Reshaping a minibinder against a halobacterial DUF433 protein

The surface covered by this binder was a largely helical face of a DUF433 domain-containing protein from Halobacteria. It combined a hydrophobic patch, a cluster of glutamates, a few basic side chains and a loop near the end of the chain. All the structures and binding effects that follow were computed, and none was measured.

The target sequence: MTIVADEDILGGEPRVEGTRIGVRHIAGKVVSGGQTPAYVADQYDISLASVYEALSYYYANLEEMKGFERENAEAFERVHDDGLQPKEPVS

The starting binder, 65 residues long: NRRYKEYFAKLDKILKKLKKFISENGLESKKDILKIVKKAKETQDYGDMLLATDAIRNFVKEYIR

This is the structural model for those sequences.
């Protein structure tokens, strides 16, 4: 019943401990998608308490959430719009 | 997020770009990203699109300059 962040999981995005379910994923379904917290809890097989904790984190940390949104949008648009260059081979 | 509706329309090009990049750079062992992006295209679910954009960001961070 905690929100945790680890750089190796979801790129460091806050998530429900013990899952790969991110705070932004839950907020996306409830806040943007209009689904009830109870429905989202059932859909993800997590407690309703965890859903409300994720929502609380989301609203308490809006600048952090916007930062992750920007990073994802930038990467998406780079792949879509730009010529892709590999990192230098180091083998 | 309503921006994601626009992203759903762009997934075919994203897949094409990623397939080409993987093939050209010998990254076939890393093609799991294609499955994640294809799932978002099939489901049209915002949760799956979020997972796809996260996967794309991580792929770019690791393999693309």
């Amino acid at each position: 019943m905690t929100i945790v962040a680890d750089e190796d999981i979801l790129g460091g995005e806050p998530r429900v401990e013990g899952t790969r379910i991110g705070v932004r994923h839950i907020a996306g379904k409830v806040v943007s998608g209009g689904q009830t917290p109870a429905y989202v809890a059932d859909q993800y097989d997590i407690s309703l308490a965890s859903v409300y904790e994720a929502l609380s984190y989301y609203y308490a940390n809006l600048e952090e959430m916007k930062g992750f949104e920007r990073e994802n949008a930038e990467a998406f648009e780079r792949v879509h719009d730009d010529g892709l260059q590999p990192k230098e081979p180091v083998s | 997020n309503r921006r994601y509706k626009e992203y759903f329309a762009k997934l075919d090009k994203i897949l094409k770009k990623l397939k080409k990049f993987i093939s050209e750079n010998g990254l076939e062992s890393k093609k799991d990203i294609l499955k994640i992006v294809k799932k978002a295209k099939e489901t049209q679910d915002y949760g799956d699109m979020l997972l796809a954009t996260d996967a794309i960001r991580n792929f770019v961070k690791e393999y693309i300059r």

The binder's first helix lay across the target's Phe76, Val79 and His80. Its third helix ran from the target's Arg24 and His25 toward Asn72 and Ala75, and its tail followed the target loop from Leu84 to Lys87. Each round made substitutions in the best binder so far, the template, and was judged against it.

Round 1. After Leu18Gln/Arg65Lys, predicted binding was far worse than the template's. Leu18, in the first helix, had rested on the target's Val79, while the terminal Arg65 had hydrogen-bonded to the target's Arg78 and Gln85 and formed a salt bridge with its Glu88. The variant could not be placed reliably, so its contacts were unknown. A polar glutamine may have suited a hydrophobic site poorly, but the substitutions were not tested apart.

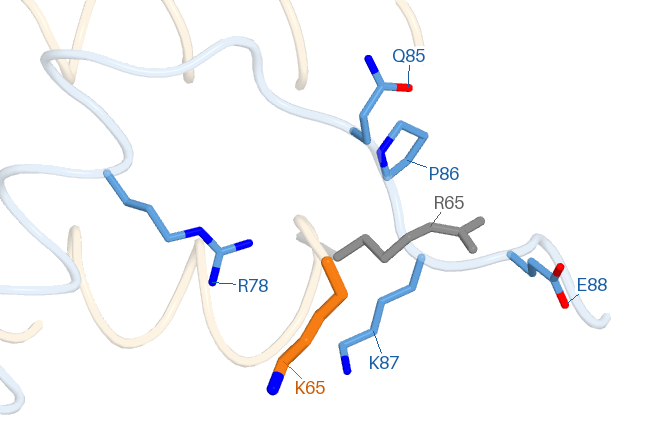
Arg65Lys, with the variant laid onto the earlier design's pose, near target Arg78 and Gln85 to Glu88; old side chains are gray, new ones orange and target residues blue. In every panel, a dashed line is a polar contact in that particular model; a bond that most other predictions lack is treated as absent in the text.

Round 2. In the models, Tyr7Met/Arg65Gln appeared to be neutral. Methionine, in the first helix, kept tyrosine's contact with the target's Phe76 but not with its Ala73. Gln65 gave up the target's Pro86 and Glu88 while retaining the hydrogen bonds made by its own backbone, which needed no particular side chain. The template stayed.

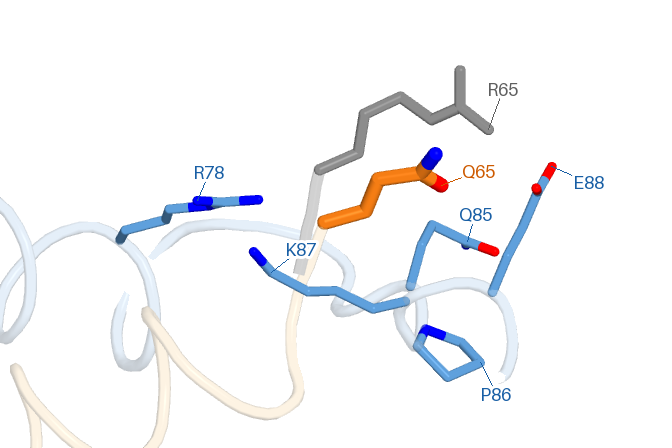
Arg65Gln beside target Arg78 and Gln85 to Glu88.

Round 3. Where Ile56Leu was made, predicted affinity was preserved. Isoleucine, in the third helix, had touched the target's Ala75 and Phe76, and leucine reached only Phe76. Either hydrophobic shape seemed adequate, and the template kept isoleucine.

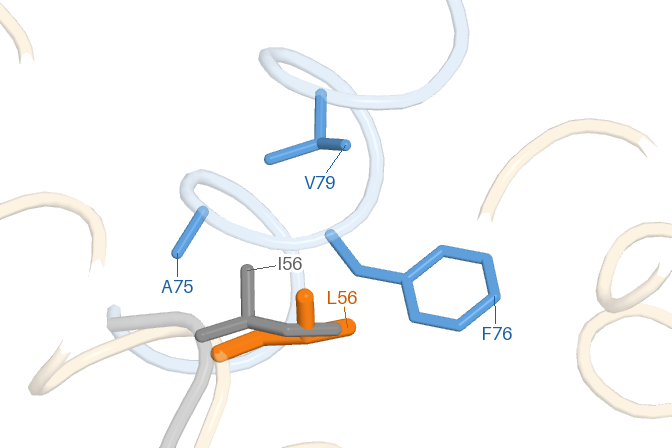
Ile56Leu with target Ala75, Phe76 and Val79.

Round 4. Set against the template, the Lys17Ile/Thr53Tyr variant had inferior predicted binding. Lys17 had hydrogen-bonded to the target backbone at Val79, His80 and Asp82, where a helix ends and leaves carbonyls available. Isoleucine, lacking a side-chain donor, could only lean on those residues. In the third helix, Tyr53 added contact with the target's Ala73 but lost threonine's hydrogen bond to its Asn72. Either polar loss could have mattered.

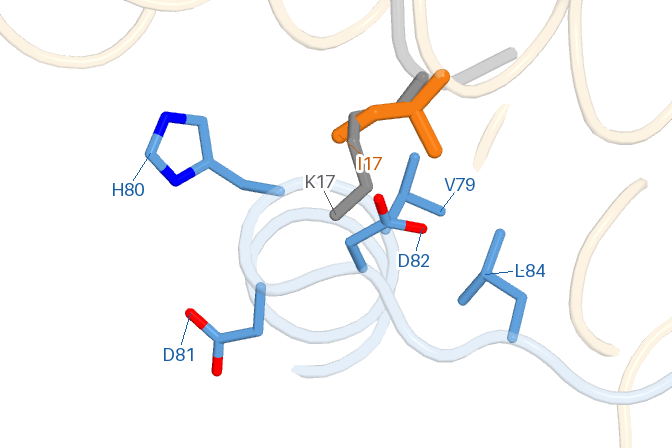
Lys17Ile with target Val79 to Asp82 and Leu84.

Round 5. Binding after Lys17Arg/Phe21Tyr was computed to be worse than the template's. Arginine still bonded to the target backbone at Val79 and Asp82, though no longer at His80. One turn along, Tyr21 stayed on the target's Leu84 and Gln85 but left its Pro86, as did the binder's Asn25. Farther away, the binder's Asp54 lost its links to the target's Arg24 and His25, suggesting that these conservative changes had shifted the fit.

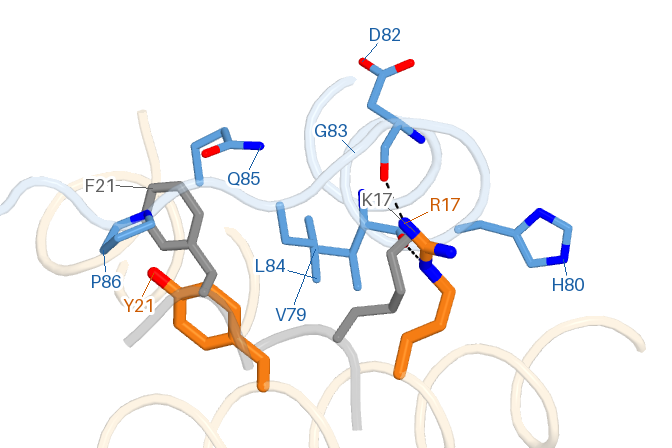
Lys17Arg and Phe21Tyr with target Val79, His80 and Asp82 to Pro86.

Round 6. Tyr4His/Thr53His appeared to compromise binding in the models. Tyr4, near the binder's start, had only grazed the target's Glu69, and histidine found no lasting partner. His53 lay against the target's Asn72 and Phe76 without threonine's hydrogen bond to Asn72. As in round 4, a ring had replaced a small side chain here, but again another substitution came with it.

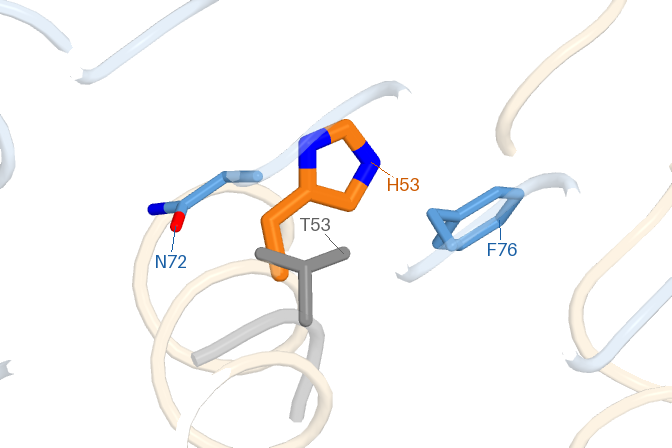
Thr53His beside target Asn72 and Phe76.

Round 7. With Ile14Val/Leu50Asn, predicted affinity climbed. Valine, though smaller, kept isoleucine's contacts with the target's Phe76, Val79 and His80. In the third helix, Leu50 had simply rested on the target's Arg24, whereas asparagine also hydrogen-bonded to that residue's backbone. The binder's Tyr46 gained contact with the target's Gly28, while its Thr53 left the target's Phe76. An amide plausibly suited the polar surroundings of Arg24, although the credit belonged to the pair. This variant became the template.

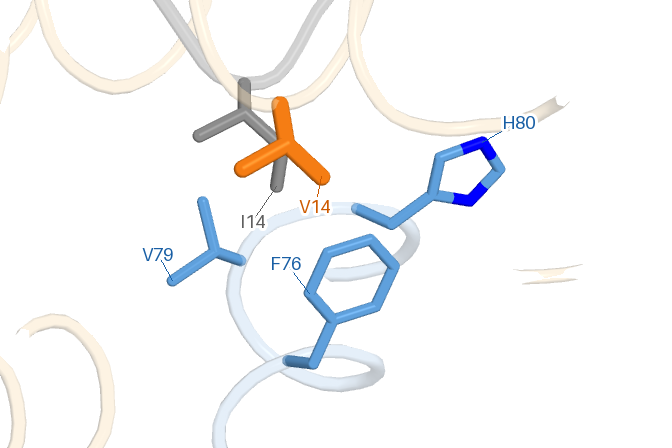
Ile14Val with target Phe76, Val79 and His80.

Round 8. The Asp48His variant was compared with the new template, and its predicted binding was far inferior. Asp48, early in the third helix, had formed a salt bridge with the target's Lys29. Histidine, mostly uncharged at neutral pH, hardly reached that lysine. With nothing else substituted, the lost charge pair was the likeliest cause.

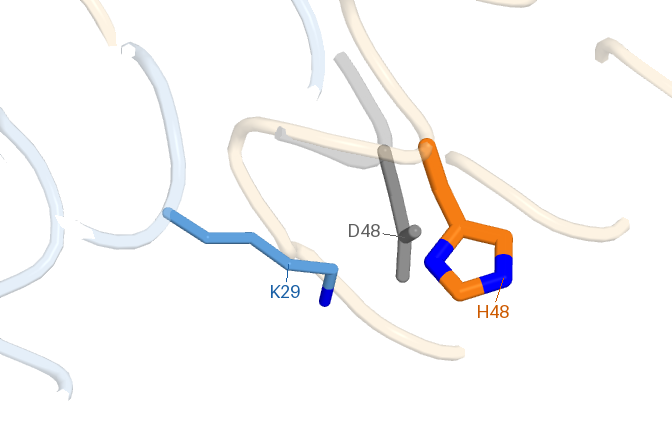
Asp48His beside target Lys29.

Round 9. After Tyr7Gln, predicted binding was better than the template's. Glutamine kept the contact with the target's Phe76 and let go of its Ala73. Around it, the binder's Lys10 gained the target's Glu77 and its Thr53 returned to the target's Phe76, while its Val14 left the target's Val79. Removing the ring may have let the helices settle differently, though methionine had brought no gain in its earlier pairing, so size alone was an uncertain explanation. Gln7 was carried forward.

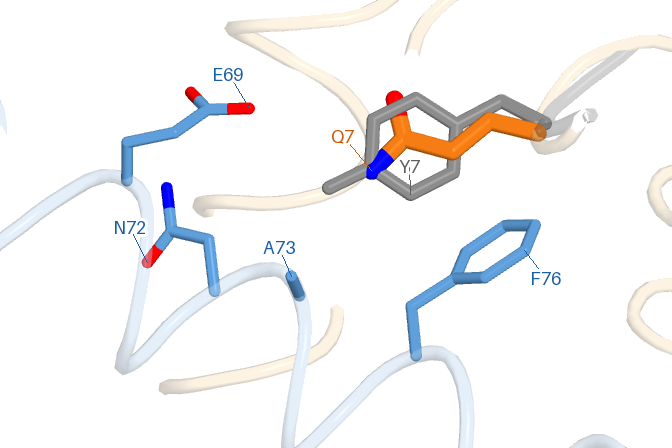
Tyr7Gln with target Glu69, Asn72, Ala73 and Phe76.

Round 10. Tyr46Phe appeared to be neutral for modelled binding. At the start of the third helix, both rings covered the target's Gly28, Ser32 and Gly33, where small residues left room for a flat side chain. The binder's Arg57 also picked up the target's Phe68. The hydroxyl seemed dispensable, but the template kept tyrosine.

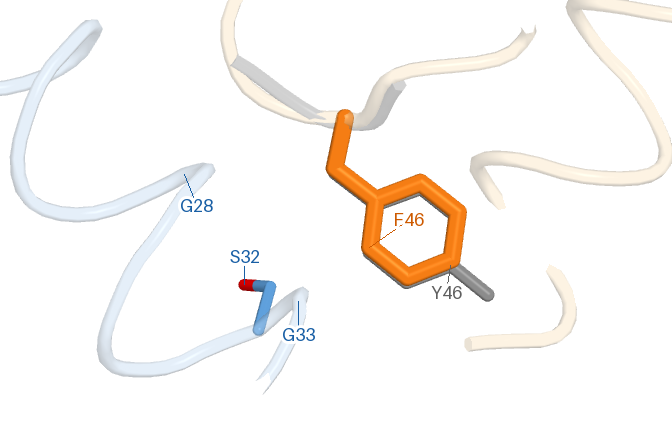
Tyr46Phe with target Gly28, Ser32 and Gly33.

Round 11. Where Val37Ile/Asp54Thr was made, predicted affinity rose. Position 37, in the second helix, had no persistent target contact with either side chain. Asp54, in the third, had sat against the target's Glu13, one negative charge beside another. Threonine removed that repulsion, hydrogen-bonded to the target's Glu13 and Asn72, and touched its Leu10. The binder's Val14 also regained the target's Val79. The contacts pointed to Thr54, though an indirect contribution from Ile37 could not be excluded. Both entered the template.

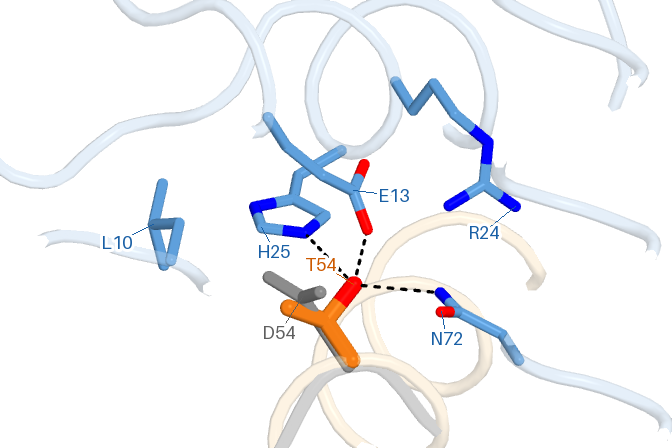
Asp54Thr among target Leu10, Glu13, Arg24, His25 and Asn72.

Round 12. Against this template, the Gly47Phe variant showed far inferior predicted binding. Gly47, in the third helix, had just brushed the target's His25, Gly28 and Lys29. Phenylalanine pressed on the target's His25, Lys29 and Tyr44, but the binder's Asp45 lost its packing against that lysine and its Tyr4 left the target's Ser32. The ring probably acted as a wedge where glycine had allowed a close approach.

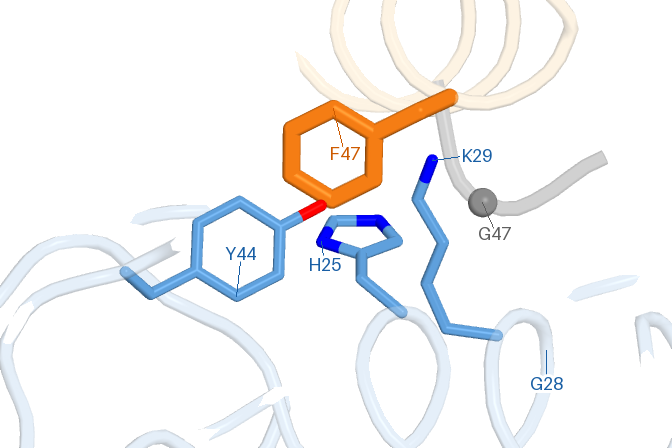
Gly47Phe with target His25, Gly28, Lys29 and Tyr44.

Round 13. Binding after Thr53Tyr/Arg57Glu was predicted to be far worse than the template's. Tyr53 touched the target's Asn72 and Phe76, as threonine had. One turn along, Arg57 had formed salt bridges with the target's Glu13 and Glu71 and bonded to its Gly11 backbone. Glutamate lost these and put a negative charge beside both acids. That reversal was the most obvious liability, although Tyr53 had also been in a weaker variant before.

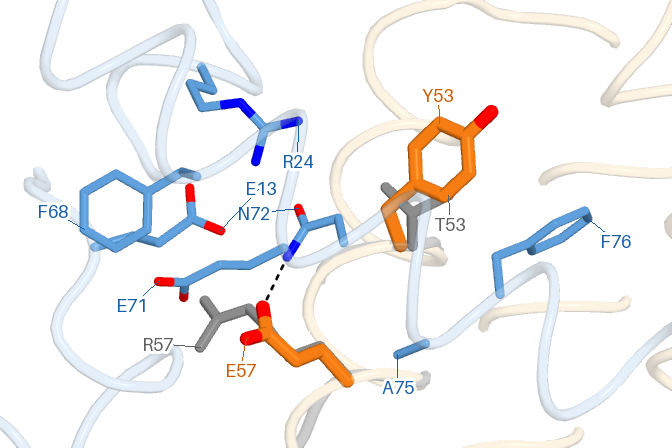
Thr53Tyr and Arg57Glu with target Glu13, Arg24, Phe68, Glu71, Asn72, Ala75 and Phe76.

Round 14. Asp45Arg appeared to compromise modelled binding severely. From the loop before the third helix, Asp45 had made a salt bridge with the target's Lys29 and a hydrogen bond to its Gln35. Arginine scarcely met either, and the binder's Tyr4 lost the target's Ser32. Together with round 8, this suggested that Lys29 was best served by acidic partners.

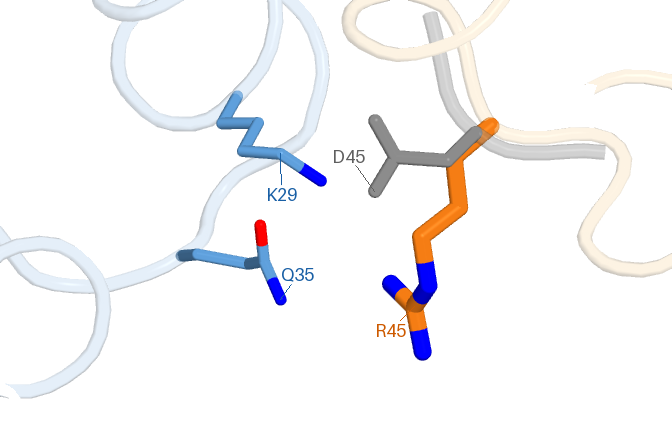
Asp45Arg beside target Lys29 and Gln35.

Round 15. With Lys17Asn/Lys61Asp, predicted affinity held steady. Asparagine kept the hydrogen bonds to the target backbone at Val79 and His80 but not at Asp82, and the binder's Lys13 lost its bond to the target's His80. Late in the third helix, Asp61 gave up a salt bridge with the target's Glu7 while its backbone still bonded to the target's Lys87. The lost contacts apparently mattered little in this combination, and the template stayed.

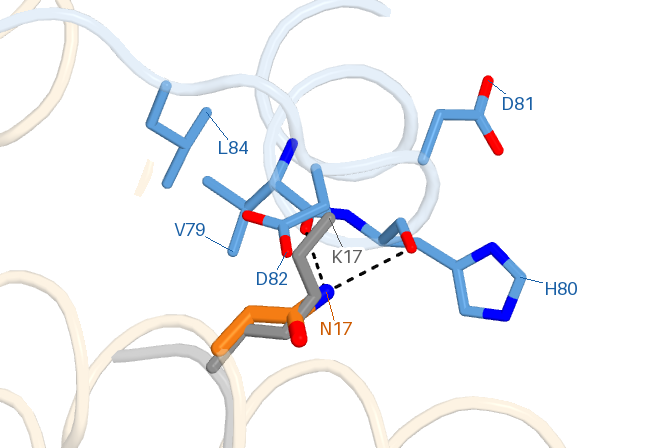
Lys17Asn with target Val79 to Asp82 and Leu84.

Round 16. The Lys10Ala/Leu18Tyr variant, set against the template, was far inferior in predicted binding. In the first helix, alanine still touched the target's Phe76 and His80 but lost lysine's salt bridge with its Glu77. Tyr18 met the target's Val79 just as leucine had, with more bulk to accommodate. Either the missing charge or crowding could have been responsible.

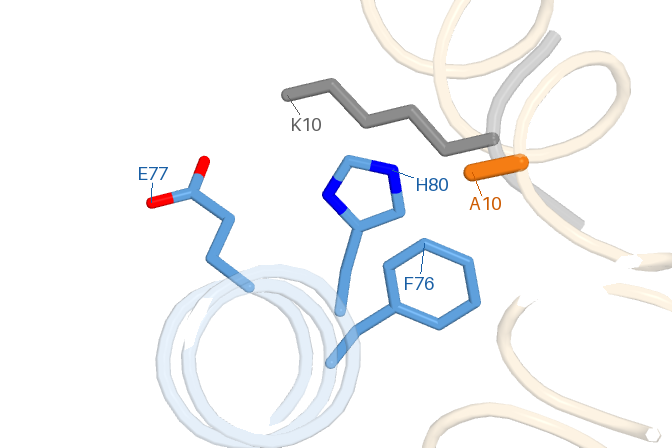
Lys10Ala with target Phe76, Glu77 and His80.

Round 17. After Asp45Asn/Leu51Phe, computed binding was worse than the template's. Asparagine resembled aspartate in shape but lacked its charge, and made only glancing contact with the target's Lys29 and Gln35. Phe51, in the third helix, kept leucine's contact with the target's His25 and added its Leu10. Whatever the ring contributed, it seemed not to make up for the lost salt bridge.

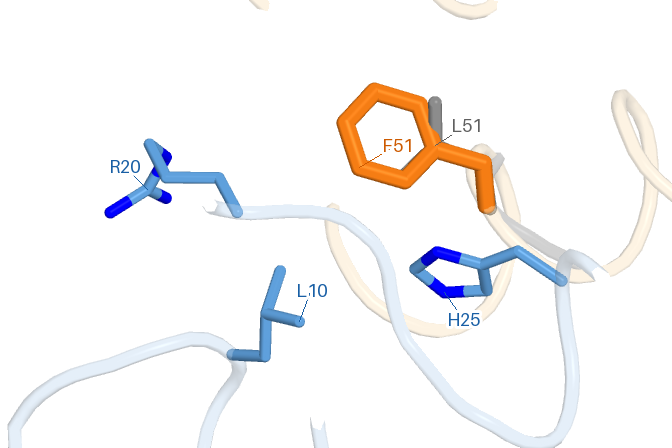
Leu51Phe with target Leu10, Arg20 and His25.

Round 18. Leu18Ile/Asp45Asn appeared to weaken binding in the models. Isoleucine kept leucine's contact with the target's Val79, while Asn45 again all but lost the target's Lys29 and Gln35. The shared substitution in these two weaker variants implicated the missing charge, consistent with round 14, though Ile18 may also have contributed.

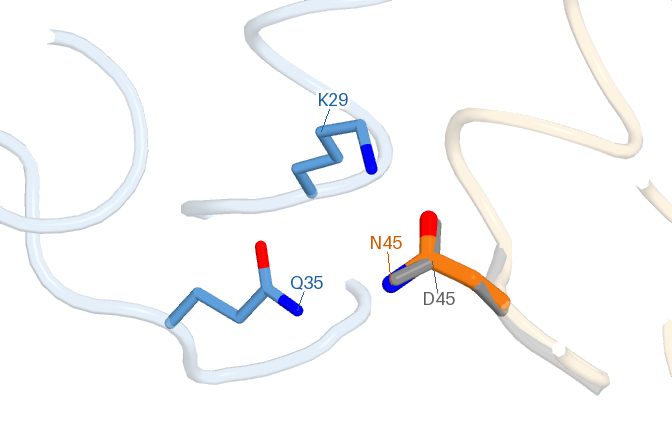
Asp45Asn beside target Lys29 and Gln35.

Round 19. Where Arg65Gln was made alone, predicted affinity was preserved. Glutamine lost arginine's contacts with the target's Pro86 and Lys87, but its backbone still hydrogen-bonded to the target's Arg78 and Gln85. As in round 2, the binder's last residue seemed to work mainly through its main chain. The template kept arginine.

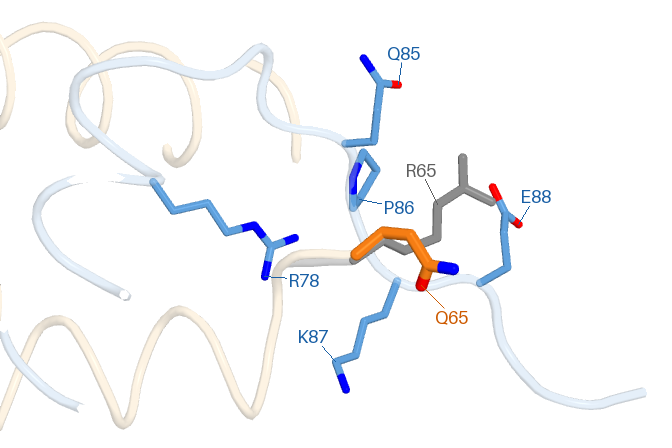
Arg65Gln with target Arg78 and Gln85 to Glu88.

The best design overall was therefore the template from round 11, carrying Tyr7Gln/Ile14Val/Val37Ile/Leu50Asn/Asp54Thr. Its interface was modelled with confidence, and its predicted binding was far better than the starting binder's.

Its sequence: NRRYKEQFAKLDKVLKKLKKFISENGLESKKDILKIIKKAKETQDYGDMNLATTAIRNFVKEYIR

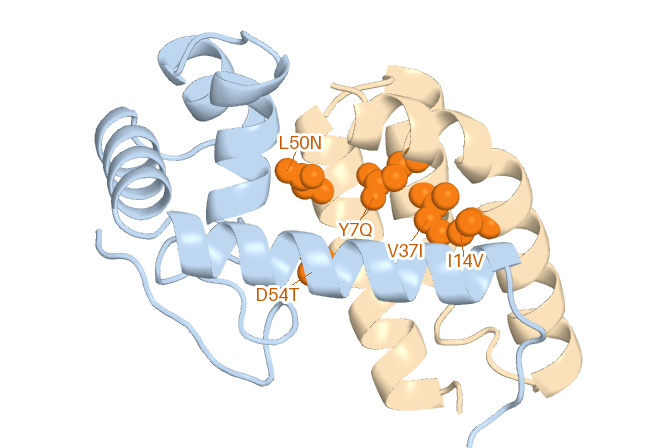
The whole final complex, with the target pale blue, the binder pale orange and side chains that differ from the start as orange spheres.

What, then, did this target want? Above all, the predictions favored matched charges and a close fit. They favored aspartates at binder positions 45 and 48 for the target's Lys29, with glycine at 47 leaving room between them. Facing the target's Glu13 and Glu71, they favored arginine at 57 and a neutral hydrogen-bonding threonine at 54, with asparagine at 50 beside the target's Arg24, although these preferences came from paired substitutions.

Over the target's Phe76, Val79 and His80, the favored binder had aliphatic side chains at 11, 14, 18 and 56, edged by glutamine at 7 and lysine at 10. Lysine at 17 bonded to the target backbone, with asparagine tolerated in one pairing, and phenylalanine at 21 rested on the target's Leu84 to Pro86. There was latitude for either ring tried at 46, for leucine at 56 and for glutamine at 65.

The predictions argued against removing the acids around the target's Lys29, adding bulk at binder position 47 and placing negative charge by the target's glutamates. Less directly, they discouraged rings at 53 and replacements for the binder's Leu18, which were tried only alongside other substitutions and always came with weaker predicted binding.